Q: A phenylalanine on this MarR family transcriptional regulator from Planococcaceae lies against two helices of a 73-residue minibinder.

Target: MENLLFHEIHQKSRLAIKEVNEVLKGYELYSAQWSILFCLKQFGPMTQKEIWQYLNVEAPTVTRTVSKLEESGWAERKEGGDKRQRIVCLTAKAESKVAEIEERVTAIENGMLSYLGREEQQQLKALLKKIHSAERTEKDVTND

Starting binder: SLERRVDETIQRTKRILIKQNPGADIEEIRSVIRAIEAFLRDPGVAPRDRKLLERLLRLARDFLADQEWLAAQ

Here is the predicted structure of the unmutated complex.
Amino acid sequence: MENLLFHEIHQKSRLAIKEVNEVLKGYELYSAQWSILFCLKQFGPMTQKEIWQYLNVEAPTVTRTVSKLEESGWAERKEGGDKRQRIVCLTAKAESKVAEIEERVTAIENGMLSYLGREEQQQLKALLKKIHSAERTEKDVTND
Amino acid sequence: SLERRVDETIQRTKRILIKQNPGADIEEIRSVIRAIEAFLRDPGVAPRDRKLLERLLRLARDFLADQEWLAAQ
């Protein structure tokens, strides 16, 4: 009972993924791949660490997904100022396709949000950003 | 150099937006917004950096609006 809020969040997340995956089929992509492409469009070039931190996804999963995107020509890795920092970028060929996908995904998402007014959508987004891991200290770890 | 200062602002802005901490420092967000706005007025900023700065400005303004709304509740 106390976790009904997260039950709703999980159900809506699965609904959104299902709807978006229908669009992505035409591009031979899956939601996980799209999440990375979307990050690269929004933030520009990113390290893999920045990607897995933003998406809350395991680092090995990001590595495998980026490798697949490179193999299919959607992304490439470039050297940053430090050769140990690999920077993931959209390929030039992918930029227009990613823009097209974003437009179609946005249309689907807007349809799912159509029962909410503009202000309700903005408030919901702000409230979701308050959800975070509880802060921990060394005292909390040892006091159990 | 201008290129270095632009890159530093880009990286600072990305760190703020990627971490998405609850109760993020509103003044730090405003600081990066002011820096981006100043660079966008500078004709010496490269077109590629200008495009990224415009995208980051939109994201930072959106994040600031959320944080200000939360603080007012």
């Amino acid at each position: 009972m106390e976790n009904l809020l997260f039950h709703e969040i999980h159900q809506k997340s699965r609904l959104a993924i299902k709807e978006v995956n229908e669009v992505l089929k035409g591009y031979e992509l899956y939601s996980a791949q799209w999440s990375i492409l979307f990050c690269l469009k929004q933030f520009g070039p990113m390290t893999q660490k920045e990607i897995w931190q933003y998406l809350n996804v395991e680092a090995p999963t990001v590595t495998r997904t980026v490798s697949k995107l490179e193999e299919s020509g959607w992304a490439e890795r470039k050297e940053g100022g430090d050769k140990r920092q690999r920077i993931v970028c959209l390929t030039a060929k992918a930029e227009s396709k990613v823009a097209e996908i974003e437009e179609r995904v946005t249309a689907i998402e807007n349809g799912m949000l159509s029962y909410l007014g503009r202000e309700e959508q903005q408030q919901l987004k702000a409230l979701l950003k308050k959800i975070h891991s509880a802060e921990r200290t060394e005292k909390d770890v040892t006091n159990d | 150099s201008l290129e270095r200062r632009v890159d530093e602002t880009i990286q600072r802005t990305k760190r703020i937006l990627i971490k998405q901490n609850p109760g993020a420092d509103i003044e730090e967000i405003r600081s990066v917004i002011r820096a981006i706005e100043a660079f966008l007025r500078d004709p010496g900023v490269a077109p590629r950096d200008r495009k990224l700065l415009e995208r980051l400005l939109r994201l930072a303004r959106d994040f600031l609006a959320d944080q200000e709304w939360l603080a007012a509740q």

How do they meet?

A: Binder helices 1 and 3 flank that residue, target F43, and helix 3 continues along target K125 to K130. Every structure and binding change here is a computed prediction, not a measurement. Substituted residues are always the binder's, and their contact partners the target's.

Q: The first trial makes Q20N and L70A. Q20 rests on target Y54, and L70 on A126 and K130. True or false: predicted binding falls below that of the start.

A: False; it holds about level. N20 grazes K129 and H132, A70 keeps only K130, and binder K14 gains contact with F43. The starting design stays.

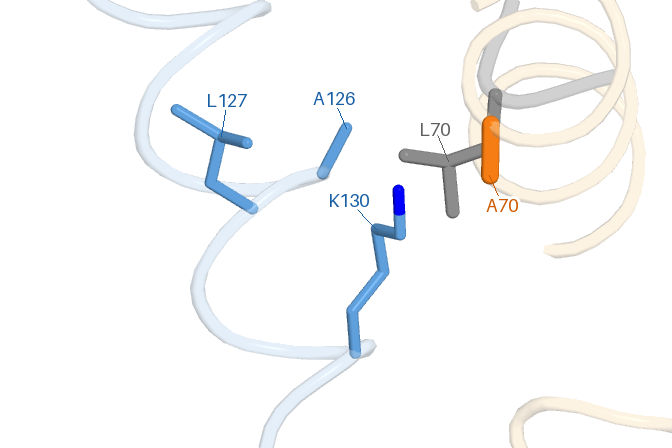
L70A near target A126, L127 and K130, with the old side chain gray, the new one orange and target residues blue. The close-ups each come from a single predicted structure, whose polar contacts are dashed; the text counts only contacts that most of the models share.

Q: I18 nestles among target F43, M46, E50 and Y54, while R58 brushes Q42. Is the binder predicted to be worse after I18H and R58H?

A: Yes, far worse, with no reliable placement on the target. The polar histidine ring may suit I18's largely hydrophobic niche poorly, though R58H could contribute.

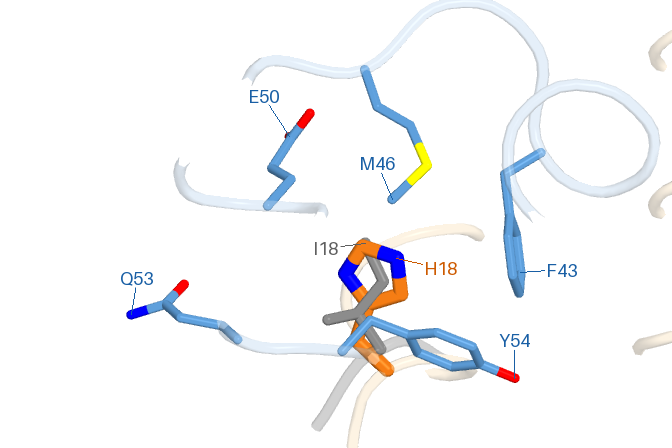
I18H among target F43, M46, E50, Q53 and Y54.

Q: In helix 3, K51 has no lasting partner and R58 only skims target Q42. Do K51E and R58T weaken or strengthen modelled binding?

A: Neither; it is about steady. Neither new residue holds a target contact, which may explain the tie. The start remains the best design so far.

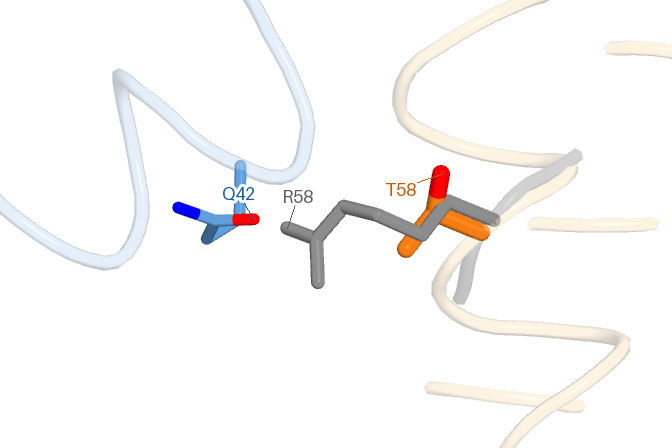
R58T beside target Q42.

Q: I18 and L56 both lean on target F43. True or false: the I18L, L56R variant is expected to outperform the start.

A: False; it would underperform. L18 keeps isoleucine's partners, R56 hydrogen-bonds to the F43 backbone, and binder D62 loses its salt bridge to K129. Lost hydrophobic packing at 56 or altered branching at 18 could be responsible.

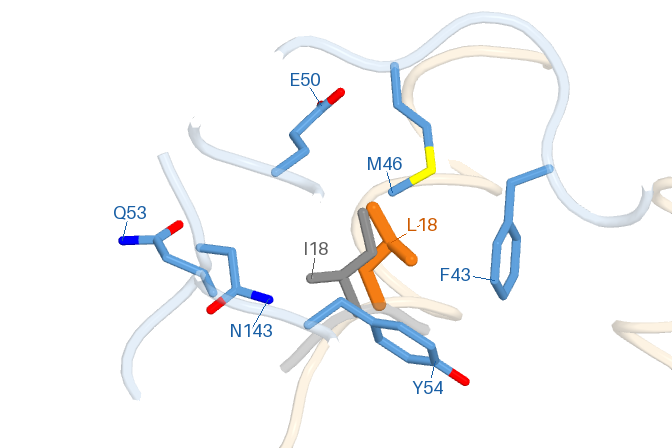
I18L among target F43, M46, E50 and Y54.

Q: K14 forms a salt bridge with target E50 and a hydrogen bond to the P45 backbone, while L70 covers A126 and K130. Do K14E and L70K compromise predicted binding?

A: Yes, severely, and no dependable complex emerges. Glutamate at 14 would probably repel E50, and lysine at 70 might repel K130.

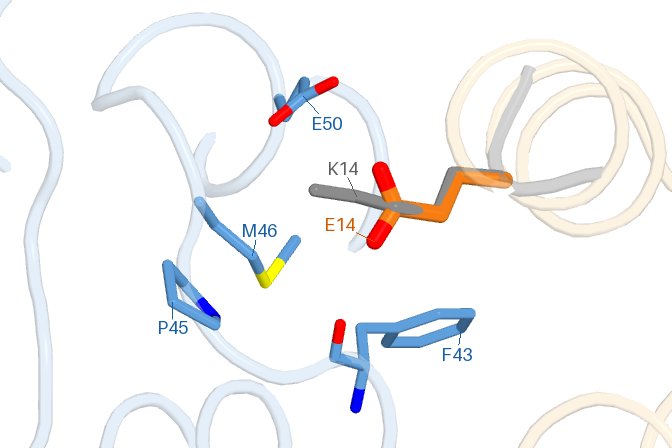
K14E laid onto the earlier design's pose, near target F43, P45, M46 and E50.

Q: L17 lies against target F43, and N21 has no steady partner. What is the net effect of L17K and N21E?

A: A large predicted loss, leaving the binder's position uncertain. Putting a charge where leucine met the aromatic ring is a plausible cause, but it is not isolated.

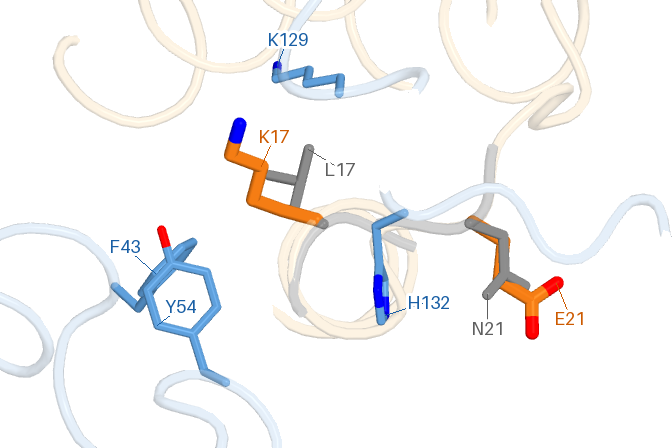
L17K and N21E with target F43, Y54, K129 and H132.

Q: I18V shortens the side chain in the target's F43 and Y54 niche, and R55E reverses a positive charge near target K41. True or false: modelled binding falls.

A: True; it binds less well in the prediction. E55 gains a salt bridge to K41, but V18 loses M46 and E50. Binder D66 hydrogen-bonds to Q122, and binder R58 now approaches the like-charged K41. Reduced packing may outweigh the new bonds.

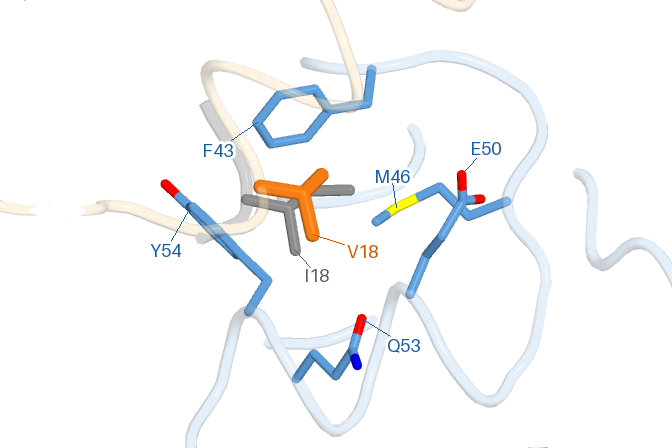
I18V among target F43, M46, E50, Q53 and Y54.

Q: L17 and I18 both touch target F43. Is the binder expected to be worse after L17Y and I18A?

A: Yes, much worse, with no trustworthy bound arrangement. Alanine probably leaves the niche underfilled, and tyrosine may crowd F43.

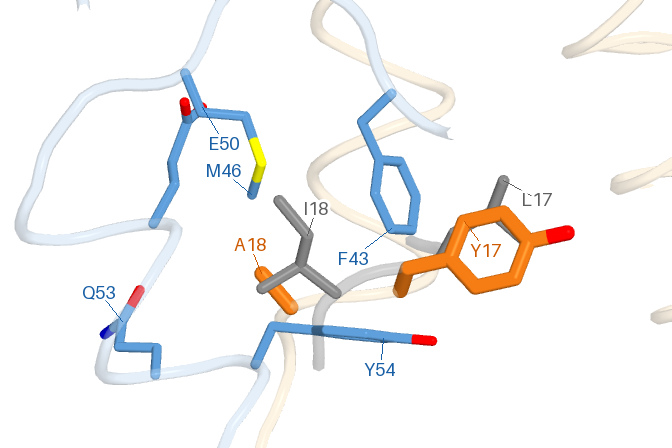
L17Y and I18A laid onto the earlier design's pose, near target F43, M46, E50 and Y54.

Q: I10 in helix 1 has no stable contact, and F63 in helix 3 rests on target K129. Do I10R and F63L weaken or strengthen predicted binding?

A: They strengthen it, and both carry forward. R10 hydrogen-bonds to the backbone of F43 and P45, while L63 still meets K129. Binder K14 gains packing against F43 and E50, although binder Q20 loses its packing on Y54 and binder D62 its bridge to K129. Arginine's reach may help, as may leucine's fit.

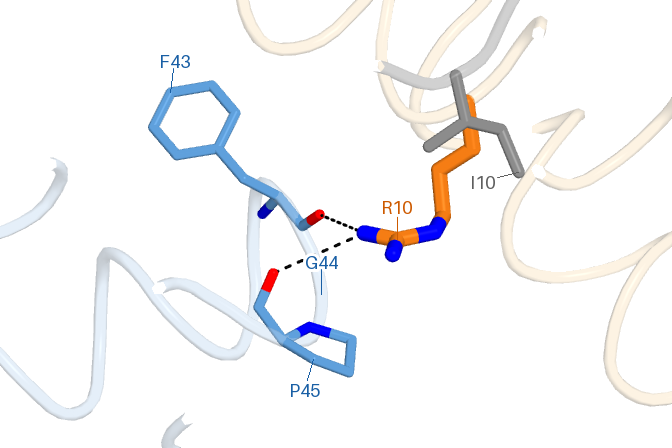
I10R beside target F43, G44 and P45.

Q: R10I removes that backbone-bonding arginine, and P22A replaces a proline lying on target H132. True or false: this variant would outperform the best design so far.

A: False; the two roughly tie in the prediction, so neither substitution stays. I10 has no steady partner, but A22 makes a backbone-to-backbone hydrogen bond with K129 and touches K130, and binder L52 meets F43. Either these gains compensate, or R10 matters less than its bonds suggest.

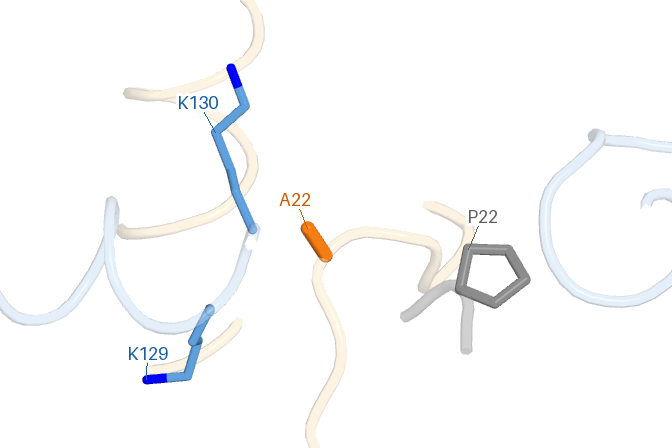
P22A near target K129 and K130, with the old binder laid onto the new pose.

Q: N21 now has a backbone hydrogen bond to target R136, and P22 sits against H132. Do N21Y and P22D compromise computed binding?

A: No, they improve it, and both are kept. Y21 only brushes K129 and H132, and D22 grazes H132. Binder I18 shifts from F43 to Q53, while binder L52 reaches F43. These contacts do not clearly explain the gain.

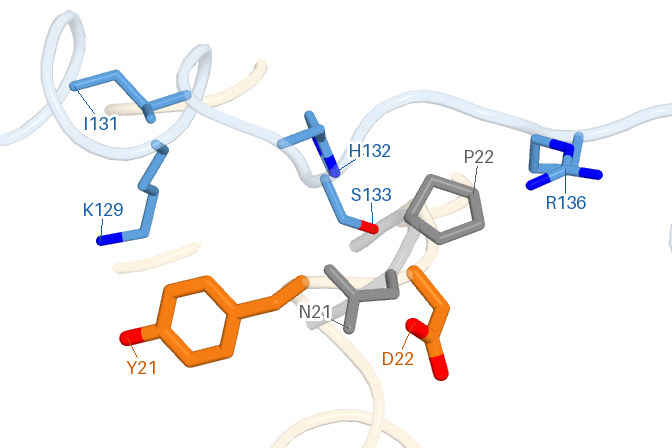
N21Y and P22D near target K129, H132 and R136.

Q: R55 now lies along target K41 and Q42, hydrogen-bonds to Q42 and pairs with E102. L59 touches Q42 and F43. What is the net effect of R55Y and L59M?

A: Essentially none is predicted, and neither is kept. Y55 and M59 preserve the packing, which may be enough, although R55's polar bonds disappear, along with binder R10's bond to P45 and binder L52's contact with F43.

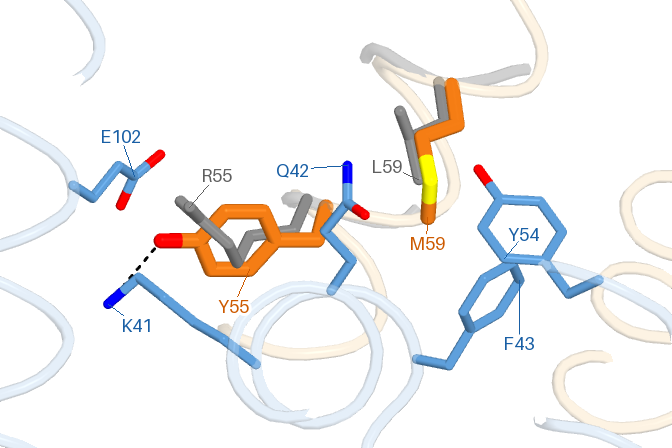
R55Y and L59M near target K41, Q42, F43 and E102.

Q: K14 engages target F43, P45 and E50, while Q20 lightly touches Y54 and K129. True or false: with K14N and Q20D, expected binding drops.

A: True, and sharply; the complex cannot be placed with confidence. Asparagine is short and neutral, so losing the E50 salt bridge is a likely cause. That fits the K14E trial, though both included another substitution.

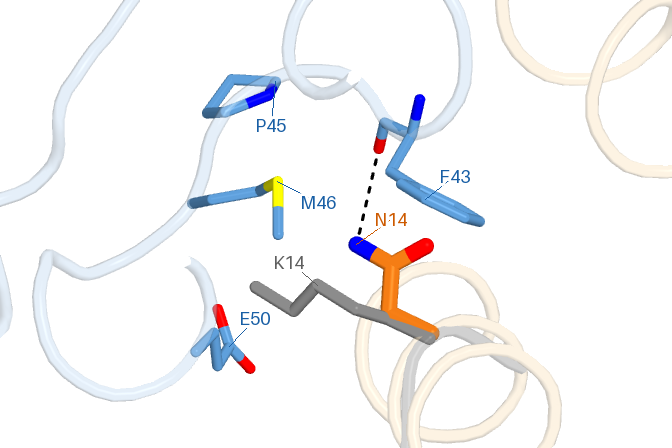
K14N near target F43, P45, M46 and E50.

Q: I18 now contacts target E50, Q53 and Y54, and L59 contacts Q42 and F43. Is the binder predicted to be worse after I18S and L59P?

A: Yes, by a wide margin, with no convincing docked structure. Serine offers little hydrophobic surface, and proline probably disrupts helix 3.

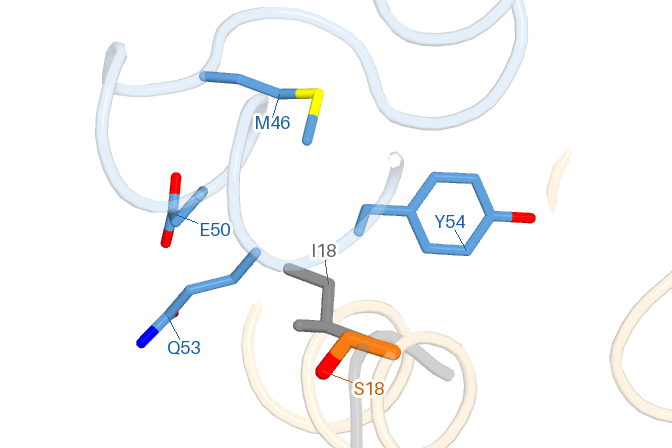
I18S laid onto the earlier design's pose, near target M46, E50, Q53 and Y54.

Q: D66 lies against target K125, A126 and K129, forming salt bridges with both lysines, while Q67 skims K129. Do D66T and Q67V weaken or strengthen modelled binding?

A: They weaken it. T66 trades the bridges for a hydrogen bond to Q122 while still touching A126 and K129, and V67 has no steady partner. Both new residues are beta-branched, which may destabilize the helix.

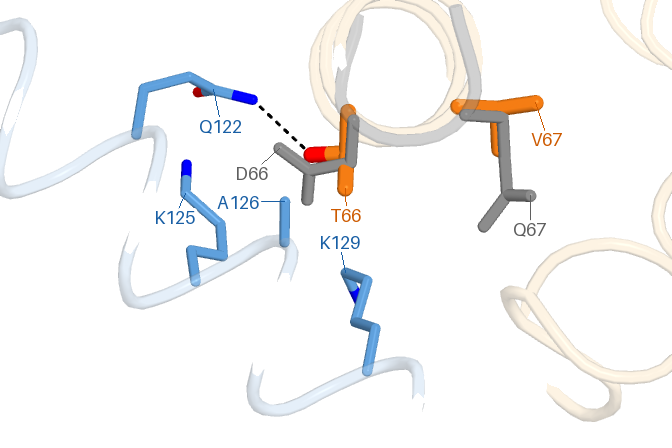
D66T and Q67V near target Q122, K125, A126 and K129.

Q: K51 still lacks a partner, and D66 still bridges target K125 and K129. True or false: the K51E, D66S variant is predicted to outperform the best design so far.

A: True, and both substitutions carry forward. E51 forms a salt bridge with K41, and S66 hydrogen-bonds to Q122 while touching A126 and K129. K51E made no such bridge in its earlier tie, and threonine made serine's contacts in a losing variant. The bridge may therefore help in this setting, or unbranched serine may fit better.

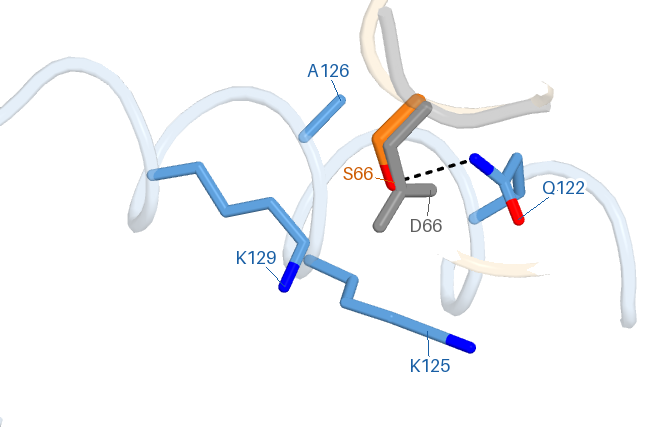
D66S near target Q122, K125, A126 and K129.

Q: Y21 now has backbone hydrogen bonds to target H132 and R136, and L70 rests on A126 and K130. Do Y21E and L70R compromise predicted binding?

A: Yes, so neither stays. E21 has no lasting contact, R70 keeps only K130, and binder Q20 and S66 lose their hydrogen bonds to K129 and Q122, respectively. Those losses, or a positive charge beside K130, may explain the decline.

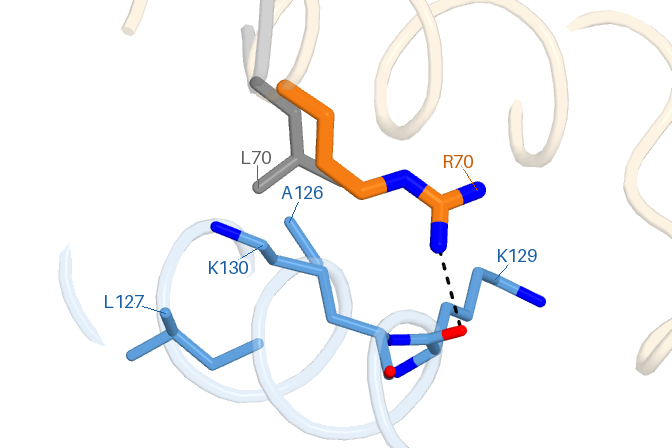
L70R near target A126, L127, K129 and K130.

Q: Which design is best overall?

A: The one carrying I10R, N21Y, P22D, K51E, F63L and D66S. It is predicted to bind far better than the start, with a confidently modelled interface.

Final binder: SLERRVDETRQRTKRILIKQYDGADIEEIRSVIRAIEAFLRDPGVAPRDRELLERLLRLARDLLASQEWLAAQ

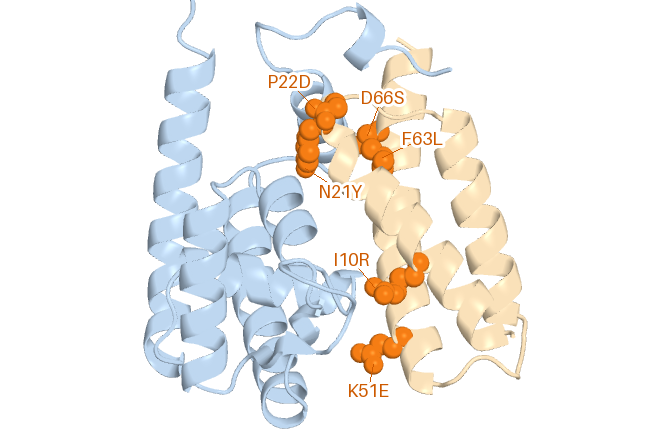
The final complex, with the target pale blue, the binder pale orange and side chains that differ from the start as orange spheres.

Q: What does this target want from a binder?

A: The predictions favor hydrophobic side chains at binder positions 17, 56 and 59 around target F43, isoleucine at 18 against Y54, and lysine at 14 paired with E50. Binder R10 adds hydrogen bonds to the target backbone, though it may be dispensable.

Along helix 3, the favored design pairs binder E51 and D62 with target K41 and K125, offers a small hydroxyl at 66 to Q122, and lays L63, W69 and L70 against the target helix spanning Q123 to K130. Binder Y21 and D22 make backbone hydrogen bonds to target R136.

Substitutions came in pairs, so individual credit is tentative. Still, the predictions argue against removing the positive charge at 14, shrinking or reshaping 18, placing positive charges at 17, 56 or 70, and putting proline at 59 or beta-branched residues at 66 and 67.